The target is a DUF4303 domain-containing protein from Chitinophaga.

Target sequence: MFDEHSQHLRKFLIAINYKGQAYFTVHGMDFTVTDVNINSSKVLLTGQDKWCFFRTKTELAAYIAQADHLWDADNMKEWAKGLDELSKVNAEIDLDFMLTAKDDIDDYYELYNTITFVEDFAEQIDDETMYALTLGSSTVREFFDAAADYFLWKDGDKEMLAIRGPRLLLAINNIYKELEKWIEV

Starting nanobody, numbered sequentially along the chain: EVQLVESGGGVVQPGRSLRLSCAASGFRIYYYEMHWVRQAPGKGLEWIGNIKRTGRTNYNPSLKSLVTISRDDSTNTLYLQMNSLRAEDTAIYYCARVDTINHEWLLGEYPVMWGKGTLVTVSS

The two are predicted to dock like this:
Amino acid sequence: MFDEHSQHLRKFLIAINYKGQAYFTVHGMDFTVTDVNINSSKVLLTGQDKWCFFRTKTELAAYIAQADHLWDADNMKEWAKGLDELSKVNAEIDLDFMLTAKDDIDDYYELYNTITFVEDFAEQIDDETMYALTLGSSTVREFFDAAADYFLWKDGDKEMLAIRGPRLLLAINNIYKELEKWIEV
Amino acid sequence: EVQLVESGGGVVQPGRSLRLSCAASGFRIYYYEMHWVRQAPGKGLEWIGNIKRTGRTNYNPSLKSLVTISRDDSTNTLYLQMNSLRAEDTAIYYCARVDTINHEWLLGEYPVMWGKGTLVTVSS
């Protein structure tokens, strides 16, 4: 259940598991983009070209309050005023799951959810190496189509995931290692 | 600025062919499912087909033999080729980007981005 403040400002508190530690960040929409069609401005919290994770919700709020180059700054700062250690997370993302996922349908559902955040980040930073390993990877693109067909559209073949999933599992460690270079905790 | 701009519409005679374009900016079209949809006067929306991230295409069975969807990743442009046009093909044609990310909490509004549309009139 989203609180009214997060829903109104379209800013959502995310708990991140990374290298065995819990962190917090924000994902949301940038309302400063004029004439925006639906969902054209999904944005992750970045600073100095790094994906920003914070050990506490209070540290996240303080960062946002003082940031000089923040997307949708007025709305982000307004959202952060309501943020404290009692605030409930809107979603949890386990990045370490990329290293532990197995050849199993339930794991592919979770991996599909996890990899979409990694792709959102890769698109936002527009880096050639992150692109090549994710958005530009035939292995990732084939997995994503098979997963979307099966989990989202409900008209895909489970056997296609059985083929595409293991290929992604062979590649996923390299994606995680490259992603580590872009995370600053 | 994320945009989809359709072009290539106009008045054409029955039996002719027409190729519509959809120029995308602000994102790369091969990251998403891209769709073509049309709306005839006084009618609801009709799905024409899509192209998946891998390039695989799917079509409305009633239009399958008459249409072809393609894209040029180097020019970031989606195409719709239509053949043997009939009066009932008169419609506004839209391209659409469909975001298949499973973030239901962020996507409380279903994430379809539409172009402005291009009018095709099939008339003698």

All structures and binding outcomes described here are computed, not measured.

The first trial makes T100R and Y110I in CDR3. The starting binder has no reliable placement, so the old residues have no assignable contacts. With these edits, the binder is predicted to end up binding far better. Arg100 forms salt bridges with target Asp120 and Glu123 and lies against Thr116, Glu119 and Phe144, while Ile110 meets target Leu152 and Trp153. Charge pairing and hydrophobic burial may both contribute. This variant becomes the template, the best design so far, on which further edits are made.

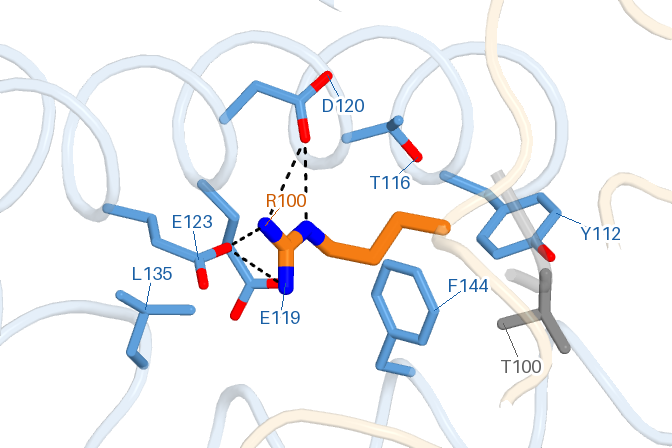
T100R near target Glu119, Asp120 and Glu123, with the old side chain gray, the new one orange and target residues blue. Each close-up shows one of several predicted models, with close polar atoms joined by dashes; the description keeps to bonds found in a majority of the models.

Trial 2 combines K52Y, W105L and V112F. In CDR2, Lys52 pairs with target Asp149; in CDR3, Trp105 rests on target Ala91 and Phe117, and Val112 grazes target Asn39. The edits yield a binder expected to grip far less firmly than the template. It shifts position, with Tyr52 hydrogen-bonding to target Asp149, Phe112 reaching target Trp153 and Leu105 finding no lasting partner. Losing the lysine's charge is a plausible cause, though it is not tested alone.

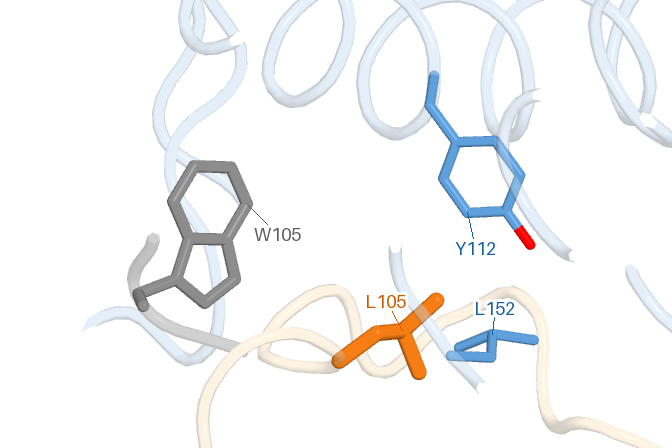
W105L with target Tyr112 and Leu152, the template superimposed on the variant's pose.

Trial 3 makes V98E and H103V in CDR3, where Val98 touches target Trp153 and His103 has no consistent partner. The substitutions reduce predicted affinity. Glu98 hydrogen-bonds to target Trp153 and Val103 reaches target Phe12, but binder Glu33 loses its hold on Trp153. A second carboxylate near that ring may displace the first.

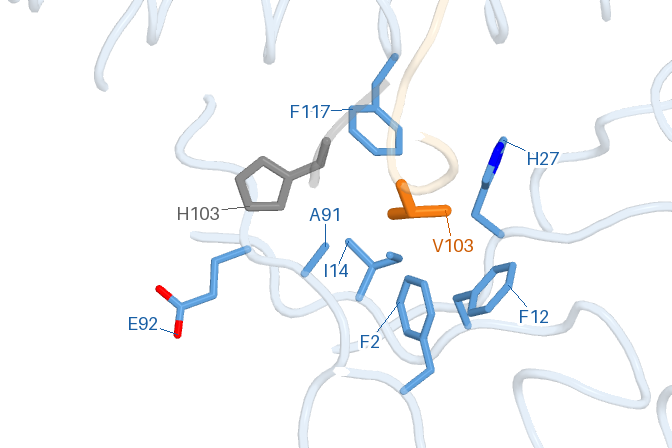
H103V among target Phe2, Phe12, Ile14 and Phe117.

Trial 4 introduces Y30W, L106S and V112H. Tyr30, in CDR1, lies against target Arg141 and bonds to it through the backbone. In CDR3, Leu106 has no stable contact and Val112 brushes target Asn39. The modelled binder ends up binding far worse. It can no longer be placed with confidence, so contacts cannot show which edit is responsible.

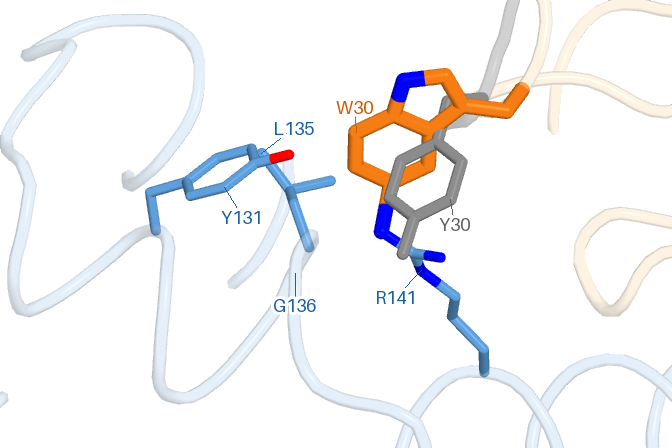
Y30W beside target Tyr131, Leu135 and Arg141.

Trial 5 tests R53Y, W105Y and I110V. Arg53, in CDR2, forms a salt bridge with target Glu119, Trp105 contacts target Ala91 and Phe117, and Ile110 covers target Leu152 and Trp153. The resulting binder is predicted to hold the target much less firmly, and its position is uncertain. The removed charge and the smaller hydrophobic side chains could each contribute.

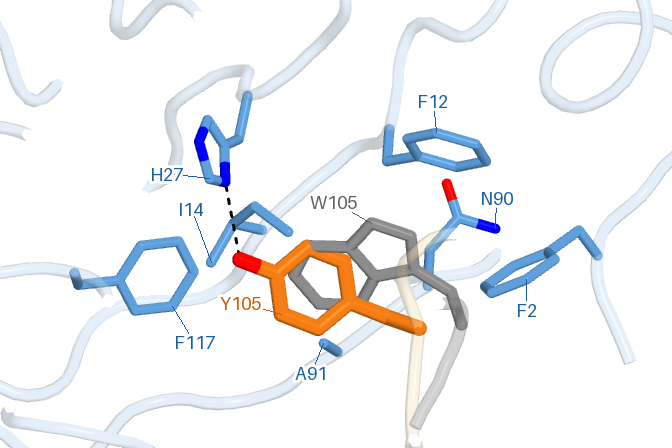
W105Y near target Phe12, Ala91 and Phe117.

Trial 6 pairs D99T with W105R. Binder Asp99 forms a salt bridge with target Lys42, while Trp105 sits against target Ala91 and Phe117. These substitutions sharply reduce computed affinity. The binder moves, leaving Thr99 only skimming target Leu152 and Arg105 target Phe2. Breaking an ion pair while bringing a charge to a nonpolar patch probably explains the loss.

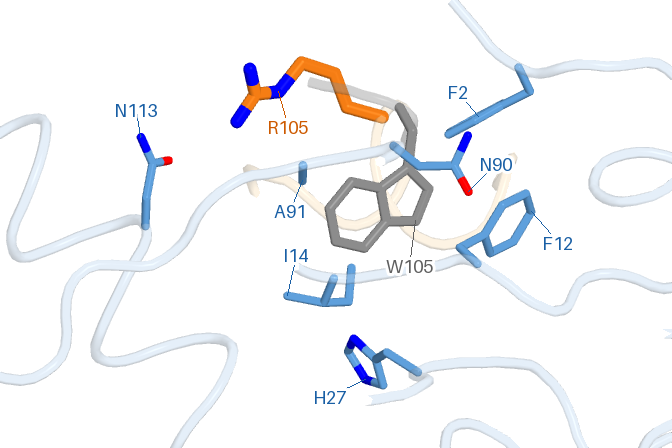
W105R with target Phe2, Phe12, Ile14 and Ala91.

Trial 7 makes F27V and Y30R in CDR1, together with R100H. Phe27 scarcely reaches target Glu123, Tyr30 contacts target Arg141, and Arg100 bridges target Asp120 and Glu123. In the prediction, the binder ends up binding far worse, with no dependable placement. Histidine, shorter and mostly neutral, is unlikely to sustain those bridges, and Arg30 may repel target Arg141.

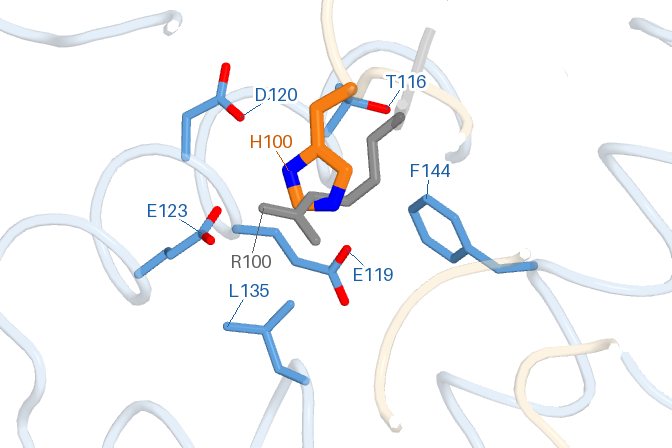
R100H near target Glu119, Asp120, Glu123 and Phe144.

Trial 8 combines Y32F and T54L. Tyr32, in CDR1, hydrogen-bonds to target Glu123; Thr54, in CDR2, bonds to target Asp145 and touches Arg141 and Glu142. The edits yield a much weaker predicted grip than the template's. No trustworthy complex emerges, but each edit deletes a hydroxyl facing a carboxylate, suggesting that at least one of these bonds matters.

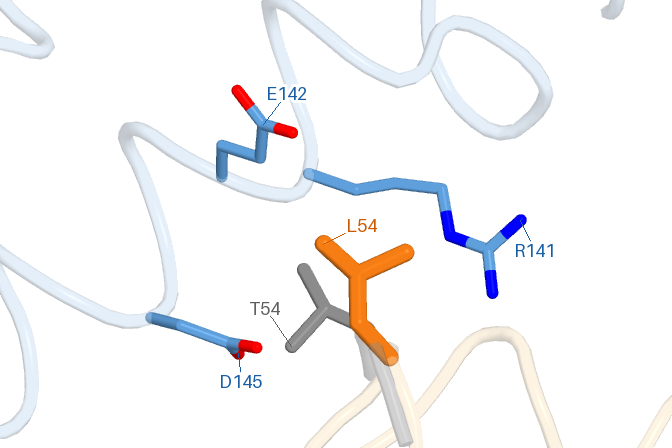
T54L beside target Arg141, Glu142 and Asp145.

Trial 9 makes N102V and W105L in CDR3. Asn102 lies on target Thr116 and Phe117, and Trp105 on target Ala91 and Phe117. The substitutions greatly enhance predicted affinity. Val102 adds target Ile93 and Asn113 to its neighbors, and Leu105 settles among target Phe2, Phe12, Ile14, Asn90 and Ala91. Binder His103 also gains hydrogen bonds to target Tyr109 and Asn113. Leucine may fit this largely nonpolar patch better than tryptophan, although trial 2 suggests that this depends on the rest of the interface. Both edits enter the template.

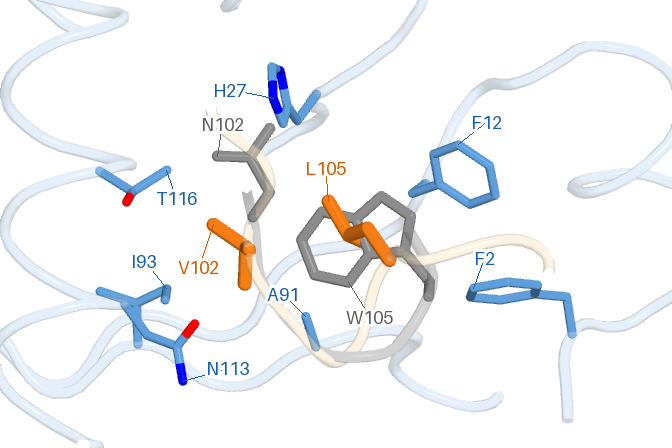
W105L and N102V among target Phe2, Phe12, Ala91, Ile93 and Thr116.

Trial 10 tests Y30R, R100L and L105V. Tyr30 now contacts target Tyr131 as well as Arg141, Arg100 pairs with target Asp120 and Glu123, and Leu105 occupies the patch around target Phe12. The binder is expected to end up binding far worse, and its placement is unresolved. Leucine cannot replace the salt bridges, a likely cost, though the other edits may share the blame.

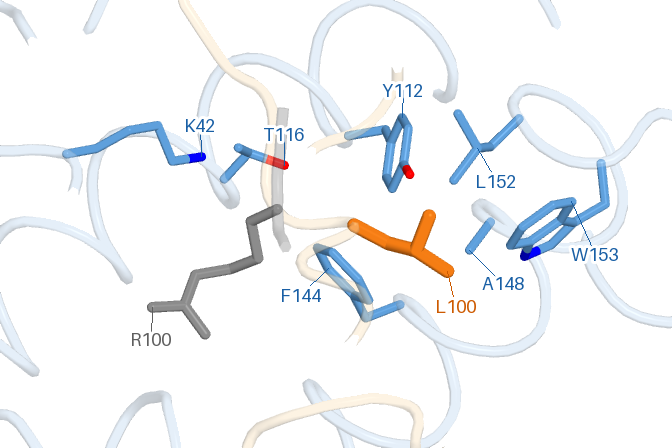
R100L with target Lys42, Thr116 and Phe144, the variant superimposed on the template's pose.

Trial 11 introduces V102Y and I110M. Val102 contacts target Ile93, Asn113, Thr116 and Phe117, and Ile110 target Leu152 and Trp153. This yields a binder modelled as gripping far less firmly. Met110 keeps the same partners, but Tyr102 turns toward target Tyr112 and Leu152, and binder His103 loses target Tyr109. The ring may be too bulky for the original site, disturbing the loop.

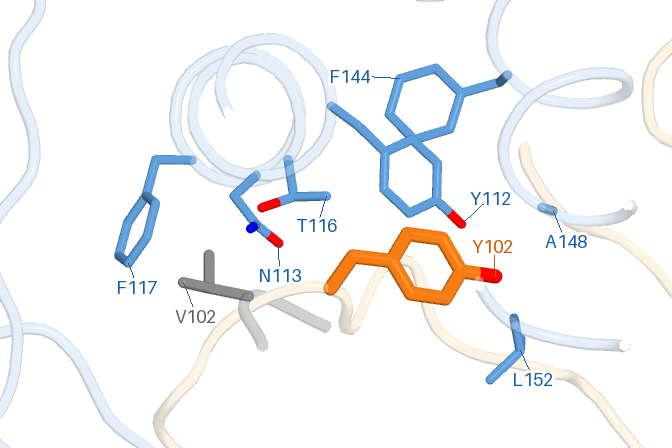
V102Y near target Tyr112, Thr116, Phe117 and Leu152.

Trial 12 pairs R53G with L106Y. Arg53 bridges to target Glu119, lies on Phe144 and bonds through its backbone to Arg141 and Asp145; binder Leu106 just grazes target Phe2. The substitutions greatly reduce predicted affinity. Gly53 retains only faint contact, while Tyr106 meets target Phe12 and Met29. The new aromatic contacts apparently cannot make up for the missing arginine.

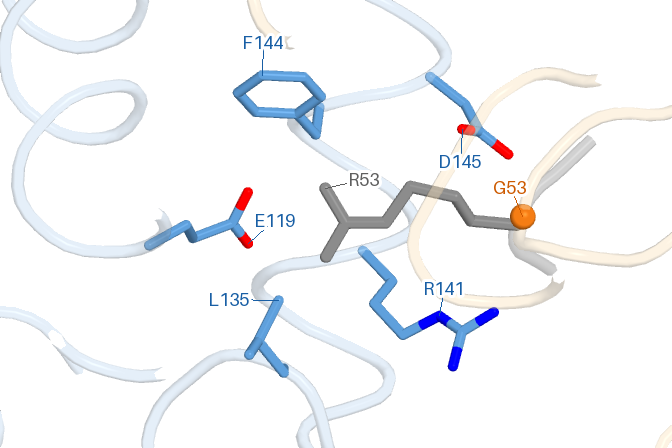
R53G beside target Glu119, Arg141, Phe144 and Asp145.

Trial 13 makes V102N, H103L and V112F. Val102 sits by target Ile93 and Phe117, His103 bonds to target Tyr109 and Asn113, and Val112 brushes target Asn39. The binder ends up with better predicted binding. The restored Asn102 hydrogen-bonds to the backbone of target Asn113. Leu103 nestles among target Tyr109, Tyr112, Phe151 and Leu152, and Phe112 lies against target Trp153. Extra hydrophobic burial is a likely reason, though no single edit can be credited. All three pass into the template.

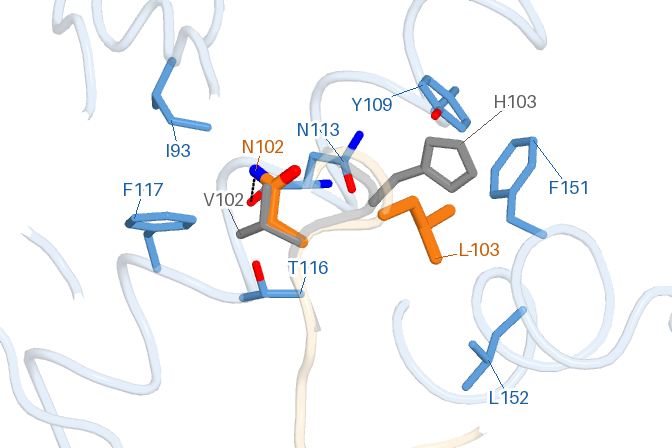
V102N and H103L among target Tyr109, Asn113, Phe151 and Leu152.

Trial 14 combines Y31H and R53M. Tyr31, in CDR1, touches target Glu123, Tyr131 and Leu135, and Arg53 pairs with target Glu119 while lying near the like charge of target Arg141. The substitutions lower computed affinity. His31 loses target Glu123; Met53 still lies along target Arg141 and Phe144 but forms no salt bridge. Any relief from repulsion seems too small to offset these losses.

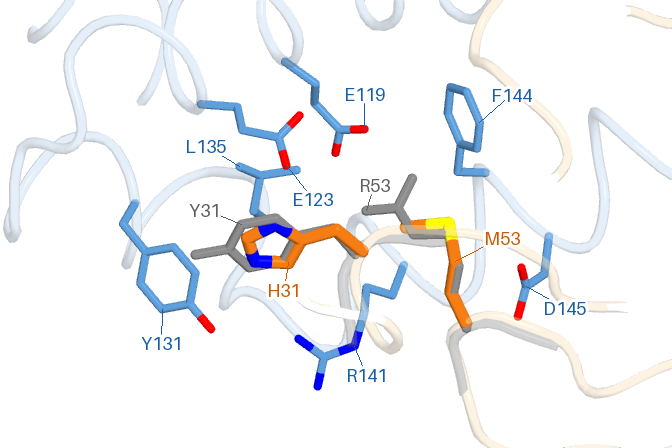
R53M and Y31H near target Glu119, Glu123, Tyr131 and Arg141.

Trial 15 tests R53I and R100Y, replacing the arginines that pair with target Glu119 and with target Asp120 and Glu123, respectively. The edits yield a binder predicted to grip far less firmly. Ile53 keeps its backbone bonds to target Arg141 and Asp145, but Tyr100 makes only glancing contacts. Neutral side chains appear to serve this acidic surface poorly.

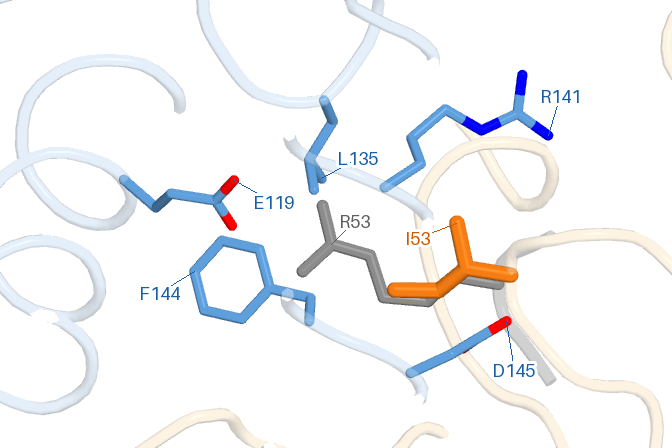
R53I with target Glu119, Arg141, Phe144 and Asp145.

Trial 16 makes L103T and L106Y. Leu103 contacts target Tyr109, Tyr112, Phe151 and Leu152, whereas Leu106 only skims target Phe2 and Leu152. The substitutions strongly reduce expected affinity. Tyr106 reaches target Phe12, but Thr103 hardly meets target Leu152, and binder Arg97, Arg100 and Asn102 lose hydrogen bonds. Threonine is probably too small and polar for this site, although the tyrosine may also distort the loop.

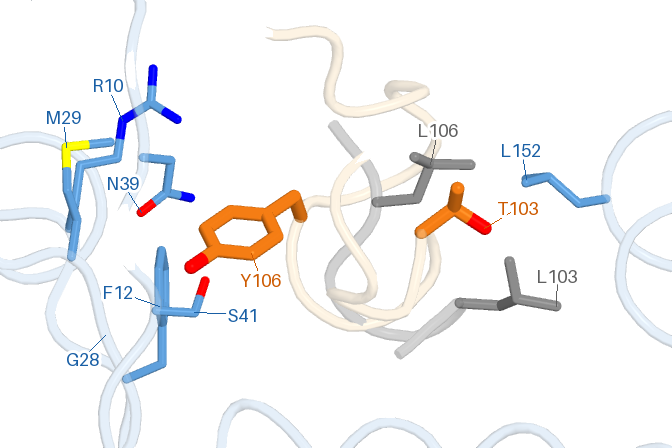
L103T and L106Y near target Phe12, Met29 and Leu152.

The best design overall is that of trial 13. It carries T100R, H103L, W105L, Y110I and V112F, has a confidently modelled interface, and is predicted to bind far better than the start.

Final sequence: EVQLVESGGGVVQPGRSLRLSCAASGFRIYYYEMHWVRQAPGKGLEWIGNIKRTGRTNYNPSLKSLVTISRDDSTNTLYLQMNSLRAEDTAIYYCARVDRINLELLLGEIPFMWGKGTLVTVSS

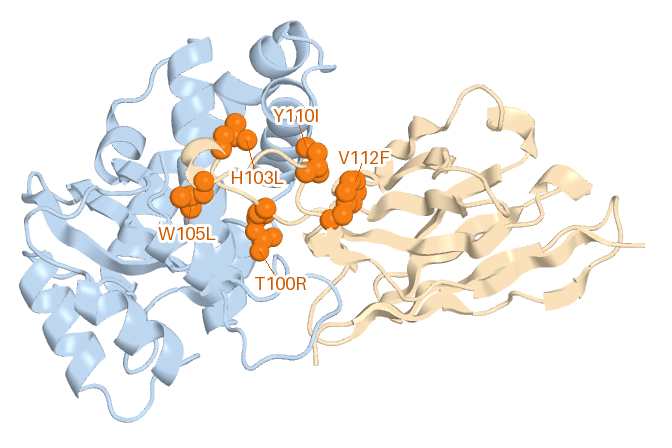
The final complex, with the target pale blue, the binder pale orange and side chains that differ from the start as orange spheres.

The predictions favor a binder that meets the target's acidic helices with long, positive side chains: Arg100 for target Asp120 and Glu123, Arg53 for target Glu119, and Lys52 and Arg56 for target Asp149. Hydroxyls on binder Tyr32 and Thr54 add bonds to target Glu123 and Asp145, while binder Tyr30 and Tyr31 cover the neighboring surface.

In CDR3, they also favor hydrophobic side chains: Leu103 against target Tyr109, Tyr112 and Phe151, Leu105 in the patch around target Phe12, and Ile110 and Phe112 on target Trp153. Binder position 102 appears to suit a compact residue, either asparagine or valine.

The predictions disfavor variants that neutralize binder position 52, 53 or 100, remove the hydroxyls at 32 and 54, or place tyrosine at 102 or 106, threonine at 103 or arginine at 105. Because every trial changes several residues together, each of these single-position preferences remains an inference.